User: What surface does this nanobody cover on its target, ATP synthase subunit delta from Lachnospiraceae?

Target: MTQTVINYAKVLYELQIPDEIVMEAETYFQNVPELGDALANPVIPLNEKYAVIEDLFTDQMKNFLKTVCKNGRMRQIREIFDVYQTYSKSQRNILQATLVYVTEPTEEQKEKFKVFLKERYGCRGVELKLLEDRELIGGFVLRAGEREFDWSIRGRIKQLEQKLIRR

Starting nanobody: QVQLQESGGGLVQAGGSLRLSCAASGSTSLIIDVTWYRQAPGKQREWVATMDFLDRTYYASSVEGRFTLSRDNAKNTVYLQMNSLKPEDTAVYYCNLETVRSEYWGQGTQVTVSS

A model of the two together, with the target as the first chain:
């Protein structure tokens, strides 16, 4: 991830555009890859690129996209949106976490892990990514921030047997 | 503040049964684990059984098959059903409650198994 991509993503966040509008613009580039290719093409005159942007995007998005286009960074536009989503969530106190499993968690189990994380980190929300790992012998491993919480069956029994007793 | 109340201990003949209760009250964070420990005179405290917040249960090998954890969510109470009791099960049994932020201990309940 280049510093330039990070800087554009931060600028996009600072514009305070509603997330729904940013996601709609991102979806355009994902669903129509020819759009990004055309706007990145140096042979196409800048005024024609601007006309396309004016036709397709809301007033709130078009000035940002024109700036990215003018500065020759359109081939990185999808990466800029990816970094924006991560940065925006961290700024809005939405924790990103990964739940590693062998047997897919139920909806109830997923919600319990989210409640755990909300209480542990004091965040307003959790986006929980699921990752299957068949090398995990059983249970779960929860990753959030720089922390890993071992909810595997073997790890739990070991922790419980070795726990110091305080009284 | 969280308060734990153990109950259900007592004197029982070998082969008999007892049911221990651990009731939690007060304003609490999420309860992660409810654990039973026991300590016999002159011995170190040992882990007996745990129920976690995912409703998984874990048992020490010395009690597996004889002891069973269950929960009554309406009463916020965890039970330890102890069957086929042996004299070596004689101990003070302690309930431990671990939350996201803190850990709490009960006062203990005596279990005595006569031969």
């Amino acid at each position: 991830m280049t510093q330039t991509v990070i800087n554009y993503a931060k600028v996009l966040y600072e514009l305070q555009i509603p997330d729904e509008i940013v996601m709609e613009a991102e979806t355009y580039f994902q669903n129509v890859p020819e759009l990004g290719d055309a706007l990145a093409n140096p042979v196409i005159p800048l005024n024609e690129k601007y006309a396309v942007i004016e036709d397709l995007f809301t007033d709130q998005m078009k000035n940002f996209l024109k700036t990215v286009c003018k500065n020759g960074r359109m081939r990185q536009i999808r990466e800029i949106f990816d970094v924006y989503q991560t940065y925006s969530k961290s700024q809005r106190n939405i924790l990103q976490a990964t739940l590693v499993y062998v047997t897919e968690p139920t909806e109830e189990q997923k919600e319990k892990f989210k409640v755990f994380l909300k209480e542990r980190y004091g965040c307003r929300g959790v986006e929980l990514k699921l990752l299957e790992d068949r090398e995990l012998i059983g249970g779960f491993v929860l990753r959030a921030g720089e922390r890993e919480f071992d909810w595997s069956i073997r790890g739990r029994i070991k922790q419980l047997e070795q726990k110091l007793i305080r009284r | 503040q969280v308060q734990l109340q153990e109950s259900g201990g007592g004197l029982v003949q070998a082969g008999g049964s007892l049911r221990l209760s651990c009731a939690a009250s007060g304003s609490t964070s999420l309860i992660i684990d409810v654990t039973w420990y026991r300590q016999a005179p002159g011995k170190q405290r040992e882990w007996v059984a745990t129920m976690d917040f995912l409703d998984r249960t874990y048992y020490a090998s010395s009690v597996e098959g004889r002891f069973t954890l269950s929960r009554d969510n309406a009463k916020n109470t965890v039970y330890l059903q102890m069957n086929s009791l042996k004299p070596e099960d004689t101990a003070v049994y302690y309930c431990n409650l671990e939350t996201v932020r803190s850990e709490y201990w009960g006062q203990g309940t005596q279990v005595t198994v006569s031969s």

Expert: It covers a largely hydrophobic patch around target Phe113, Phe116, Phe140 and Trp151, edged by Lys112 and Glu119, and a helix bearing Arg156, Leu160 and Lys163. Numbering is sequential along each chain, not by an antibody scheme. All structures and binding effects here come from computation, not measurement. Each mutant is built on and compared with the incumbent, the best nanobody so far.

User: What do L30F and L54T do?

Expert: Together they are predicted to be very harmful, leaving no reliable pose. In the starting binder, CDR1 Leu30 rests on target Val115 and Phe116, and CDR2 Leu54 on Gln109, Lys112, Phe113 and Phe140. Small, polar threonine may cover those rings poorly.

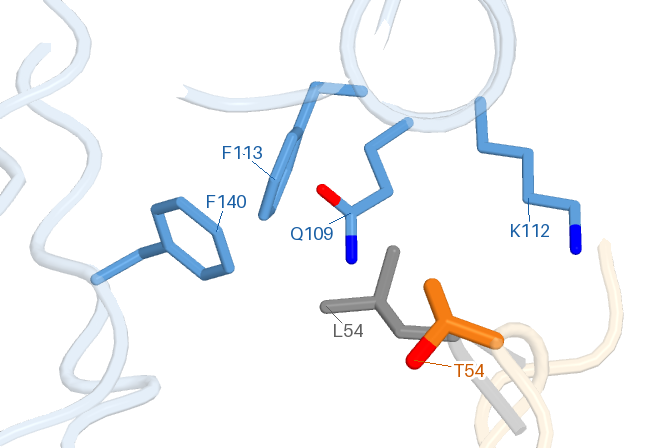
L54T overlaid on the incumbent's pose near target Phe113 and Phe140, with old side chains gray, new ones orange and target residues blue. Dashes in these pictures mark polar contacts in a single prediction; only those that persist from model to model count as bonds in the text.

User: And L30E with Y58R?

Expert: This mutant is far less likely to bind, by the model, and its placement is uncertain. Glutamate would bring negative charge near target Glu119. Arginine would bring positive charge near target Arg156, where CDR2 Tyr58 also contacts Ile153, Ile157 and Leu160. Either could repel.

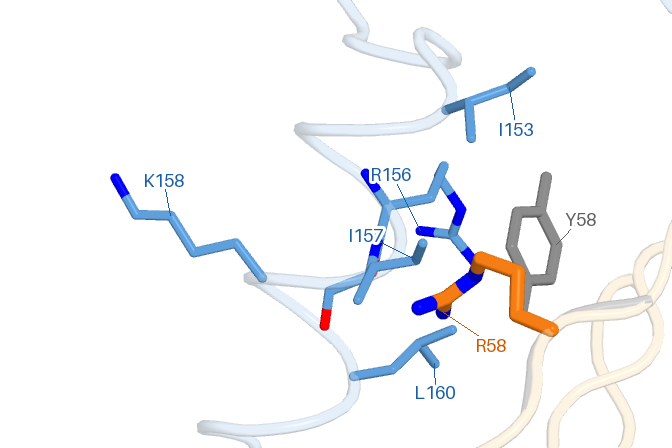
Y58R overlaid on the incumbent's pose near target Ile153, Arg156, Ile157 and Leu160.

User: How about L30F with R56W?

Expert: It is expected to be a stronger binder and becomes the incumbent. Phe30 lies against target Val115, Phe116 and Glu119. In CDR2, Arg56 contacts target Ile153, whereas Trp56 reaches Gly139, Phe140 and Trp151, and binder Asp52 gains a hydrogen bond to Trp151. Added aromatic packing plausibly helps, though neither mutation is isolated. Phe30's presence here points to L54T as the first mutant's problem.

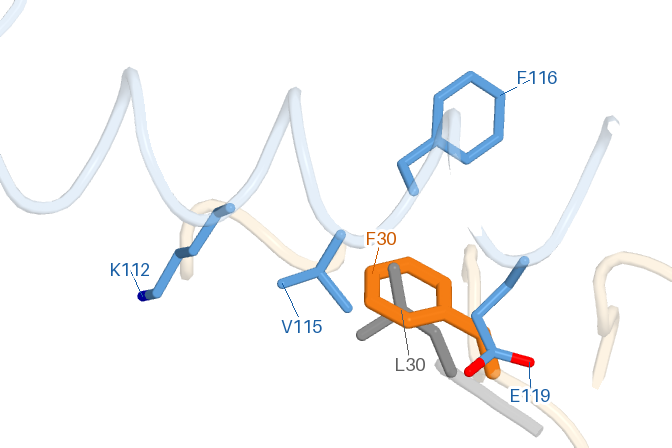
L30F beside target Lys112, Val115, Phe116 and Glu119.

User: What happens with L54R and N96Y?

Expert: The pair is predicted to be severely harmful, with no dependable pose. Arginine replaces Leu54's hydrophobic packing with a charge near target Lys112, while tyrosine removes the CDR3 asparagine that hydrogen-bonds to target Lys163.

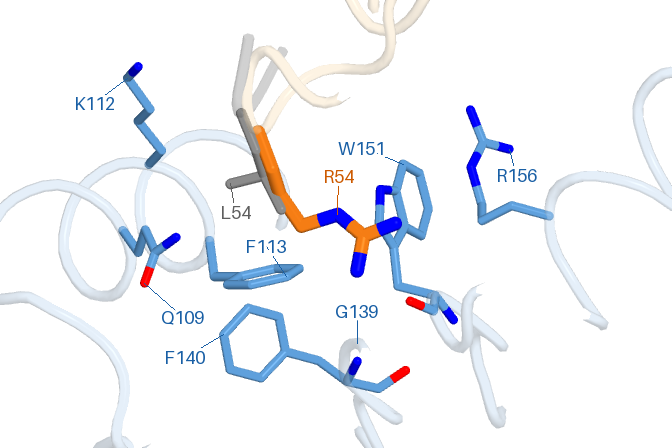
L54R overlaid on the incumbent's pose near target Lys112, Phe113 and Phe140.

User: And I32G with E103V?

Expert: Binding becomes much less likely, by the model, which cannot place the nanobody convincingly. Glycine removes a CDR1 side chain resting on target Phe116 and Trp151, and valine cannot form CDR3 Glu103's salt bridge with target Lys163.

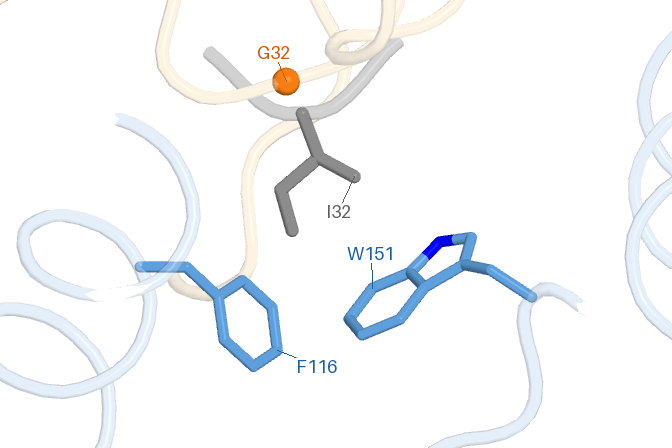
I32G beside target Phe116 and Trp151.

User: What about T50Q and F53L?

Expert: A far weaker binder is expected, without a clear pose. In the incumbent's CDR2, Thr50 meets target Leu160, and Phe53 nestles among target Lys112, Phe113, Phe116 and Trp151. Leucine may lack the broad face those rings favor, or glutamine may crowd Leu160.

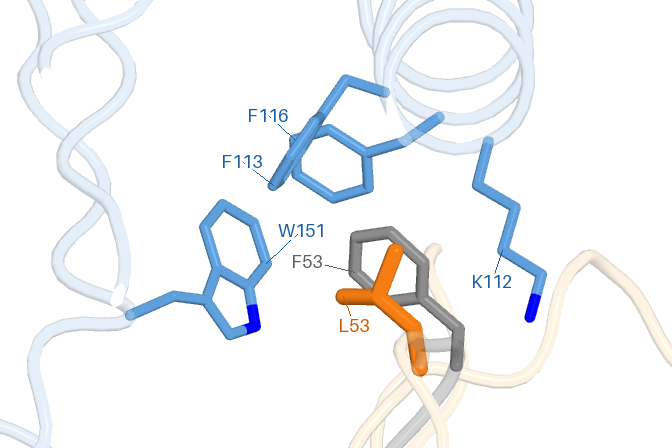
F53L among target Lys112, Phe113, Phe116 and Trp151.

User: How do D52S and D55I fare?

Expert: They are predicted to be very harmful, and no trustworthy pose emerges. Both remove CDR2 aspartates: Asp52 hydrogen-bonds to target Trp151, and Asp55 pairs with target Lys112. Those losses may outweigh relieving Asp55's proximity to the like-charged target Glu108.

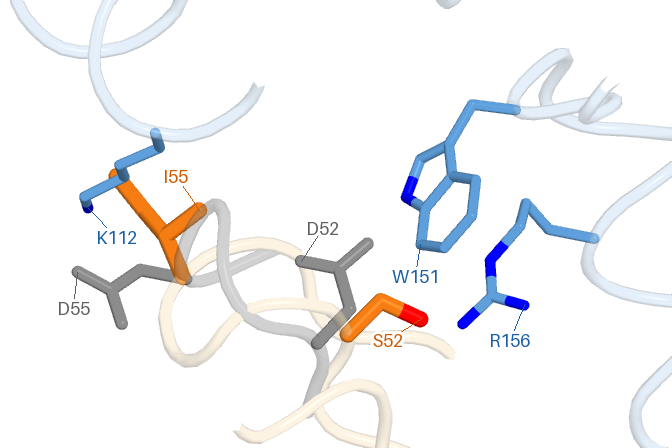
D55I and D52S overlaid on the incumbent's pose near target Lys112, Trp151 and Arg156.

User: And D52S with W56Y?

Expert: This is expected to be a much weaker binder. Ser52 makes no lasting contact, and the smaller Tyr56 keeps target Phe140 but loses Gly139 and Trp151. Binder Ile32 also leaves Trp151, and binder Phe53 leaves target Phe116, suggesting the whole aromatic cluster loosens.

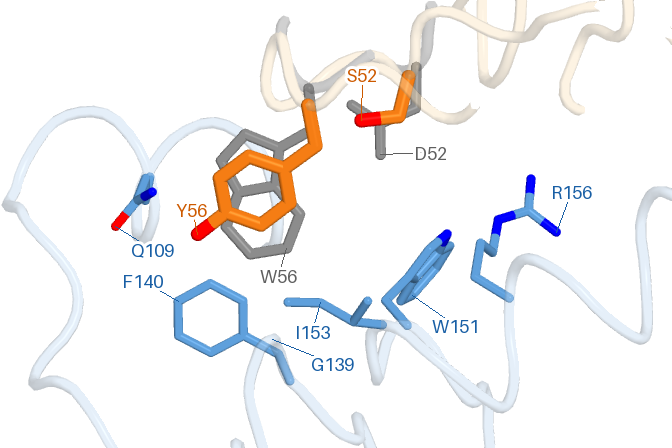
W56Y and D52S near target Gly139, Phe140 and Trp151.

User: What do F53P and D55S do?

Expert: They make the nanobody far less likely to bind, by the model, with its position unresolved. Proline removes Phe53's ring from the hydrophobic patch and may distort CDR2. Serine gives up the salt bridge to target Lys112.

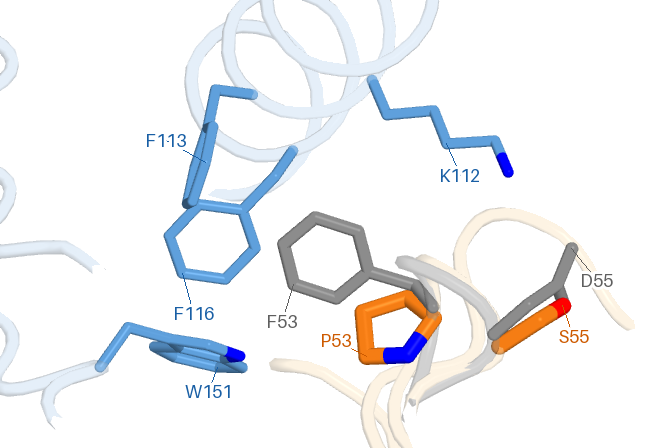
F53P and D55S overlaid on the incumbent's pose near target Lys112, Phe113, Phe116 and Trp151.

User: And D33N with L54G?

Expert: The combination is predicted to be harmless but no real gain, so the incumbent stays. The pose is different: CDR1 Asn33 hydrogen-bonds to target Trp151's backbone, replacing Asp33's salt bridge to Arg156, and Gly54 only grazes target Gln109. Leu54 thus seems dispensable in this other arrangement.

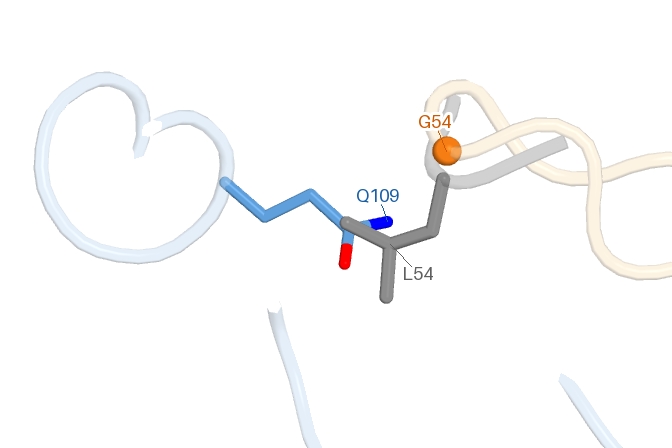
L54G near target Gln109, with the old binder overlaid on the new pose.

User: How about F30I and L54S?

Expert: That mutant is expected to bind far more weakly and has no credible pose. Isoleucine may fit target Val115 and Phe116 poorly, and serine sheds Leu54's hydrophobic packing. The contacts do not explain why the glycine mutant finds another pose and this one does not.

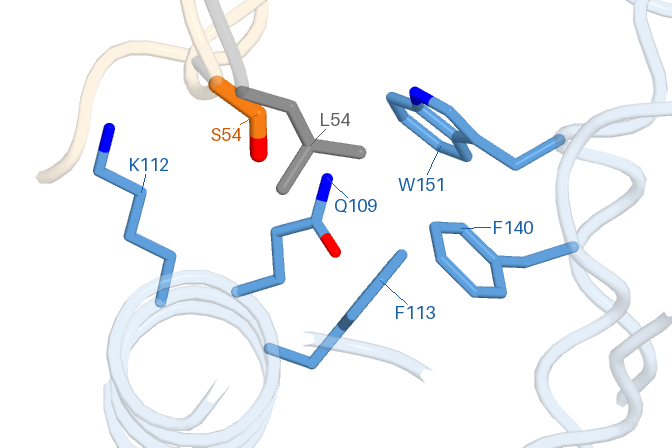
L54S overlaid on the incumbent's pose near target Gln109, Lys112, Phe113 and Phe140.

User: What about L54I with Y58V?

Expert: It is less likely to bind, by the model. The pose shifts: Ile54 keeps target Phe113 and Phe140 but loses Gln109 and Lys112, and Val58 keeps target Leu160 but loses Arg156. Binder Asp33's salt bridge to Arg156 also breaks. New hydrogen bonds, from binder Thr35 and Gln44 to target Lys163 and Arg167, apparently fail to compensate.

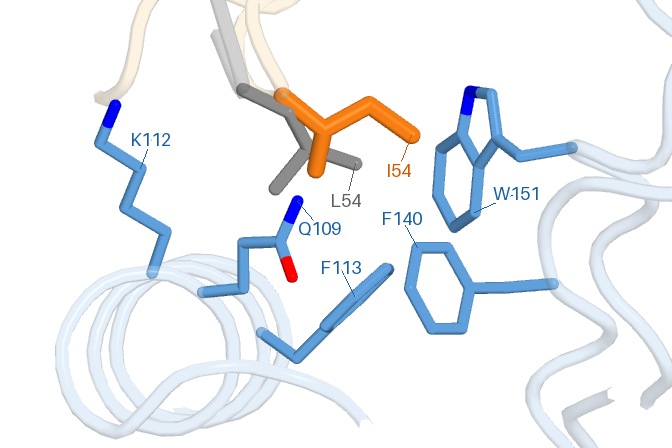
L54I near target Gln109, Lys112, Phe113 and Phe140.

User: And F30V with T35W?

Expert: These mutations are predicted to be strongly harmful. Val30 keeps target Val115 and Glu119 but no longer reaches Phe116. CDR1 Thr35 only brushes target Leu160, whereas Trp35 presses on Leu160 and Lys163. Its bulk may displace neighbors, since binder Ile32 loses target Trp151.

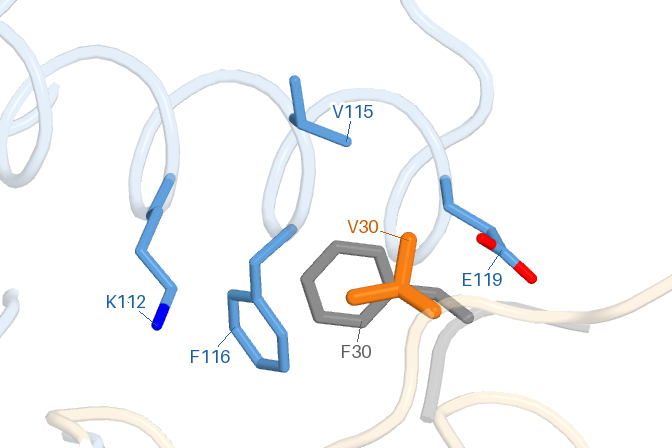
F30V beside target Val115, Phe116 and Glu119.

User: What do T28V and Y58E do?

Expert: They yield what is expected to be a stronger binder, the new incumbent. CDR1 position 28 has no steady contact before or after. Glu58 keeps target Leu160 but loses Arg156 as the pose shifts. Binder Phe30 gains target Lys112 and a backbone hydrogen bond to Glu119, while binder Thr35 bonds to Lys163. Negative charge may suit this basic helix, but the Val58 mutant shows similar changes, so contacts alone do not explain the gain.

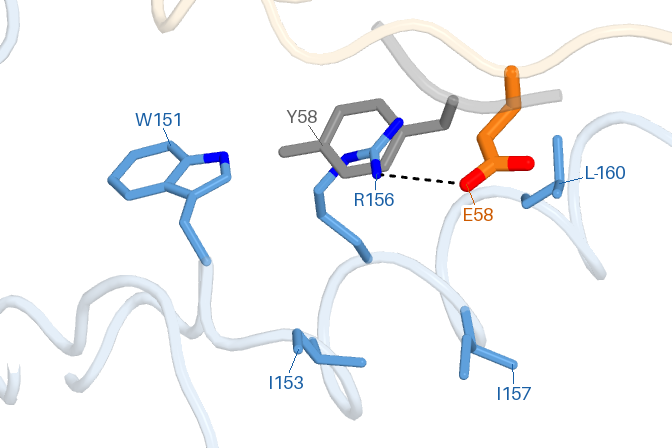
Y58E near target Ile153, Arg156, Ile157 and Leu160.

User: And F30Q with F53M?

Expert: Binding is much less likely, by the model, and no reliable pose remains. Both mutations swap rings for flexible chains, probably weakening Phe30's packing on target Val115 and Phe116, and Phe53's on target Phe113 and Trp151.

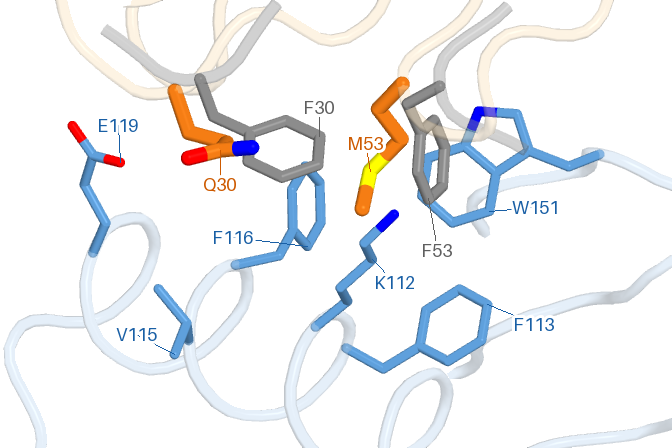
F30Q and F53M near target Lys112, Phe113, Val115, Phe116, Glu119 and Trp151.

User: How about T35W with D52W?

Expert: The pair is predicted to be very harmful. Trp35 contacts target Gln159, Leu160 and Lys163 but loses threonine's hydrogen bond to Lys163. Trp52 leans on target Arg156 and Gln159, forfeiting the salt bridge Asp52 makes with Arg156 in this incumbent. The pose shifts, and binder Asp33 loses its current partner, Lys163. Bulk seems a poor substitute for polar pairing here.

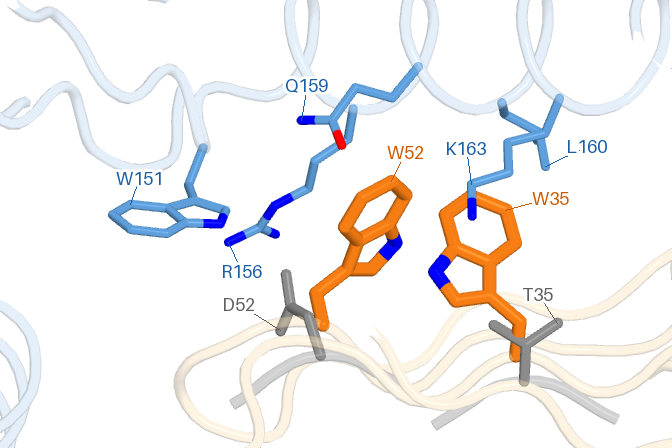
D52W and T35W near target Arg156, Gln159, Leu160 and Lys163.

User: Which design is best overall, and what does this target want?

Expert: The best carries T28V, L30F, R56W and Y58E, and is expected to be a much stronger binder than the start, with a confidently modelled interface.

Final nanobody: QVQLQESGGGLVQAGGSLRLSCAASGSVSFIIDVTWYRQAPGKQREWVATMDFLDWTEYASSVEGRFTLSRDNAKNTVYLQMNSLKPEDTAVYYCNLETVRSEYWGQGTQVTVSS

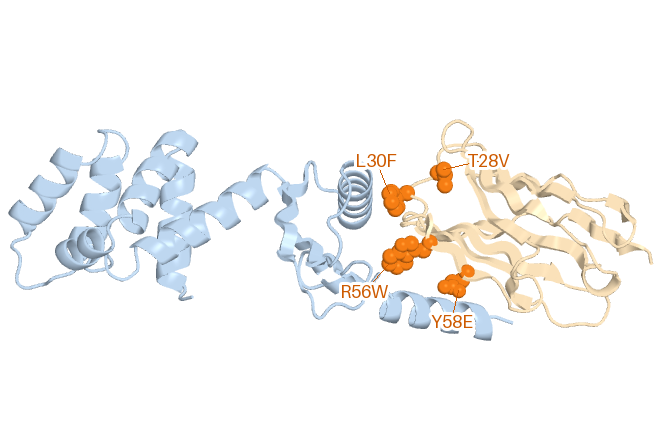
The final complex, with the target pale blue, the binder pale orange and side chains differing from the start as orange spheres.

The predictions favor large hydrophobic side chains over the target's aromatic patch: binder Phe30 on Val115 and Phe116, Phe53 on Phe113 and Trp151, and Leu54 on Phe113, Phe140 and Trp151, supported by binder Ile32 and Val100 on Phe116. They also favor the design with Trp56, which finally rests on target Arg156.

Along the target's basic stretch, they favor acidic or small polar partners: binder Asp52 for Arg156, Asp33 and Thr35 for Lys163, and Glu103 for Arg166, with Glu58 against Leu160.

They disfavor tryptophan at binder position 35, replacing Asp52 or Phe53, small or polar residues at 30, and arginine at 54 or 58. Because the mutations come in pairs, these single-position preferences remain inferences.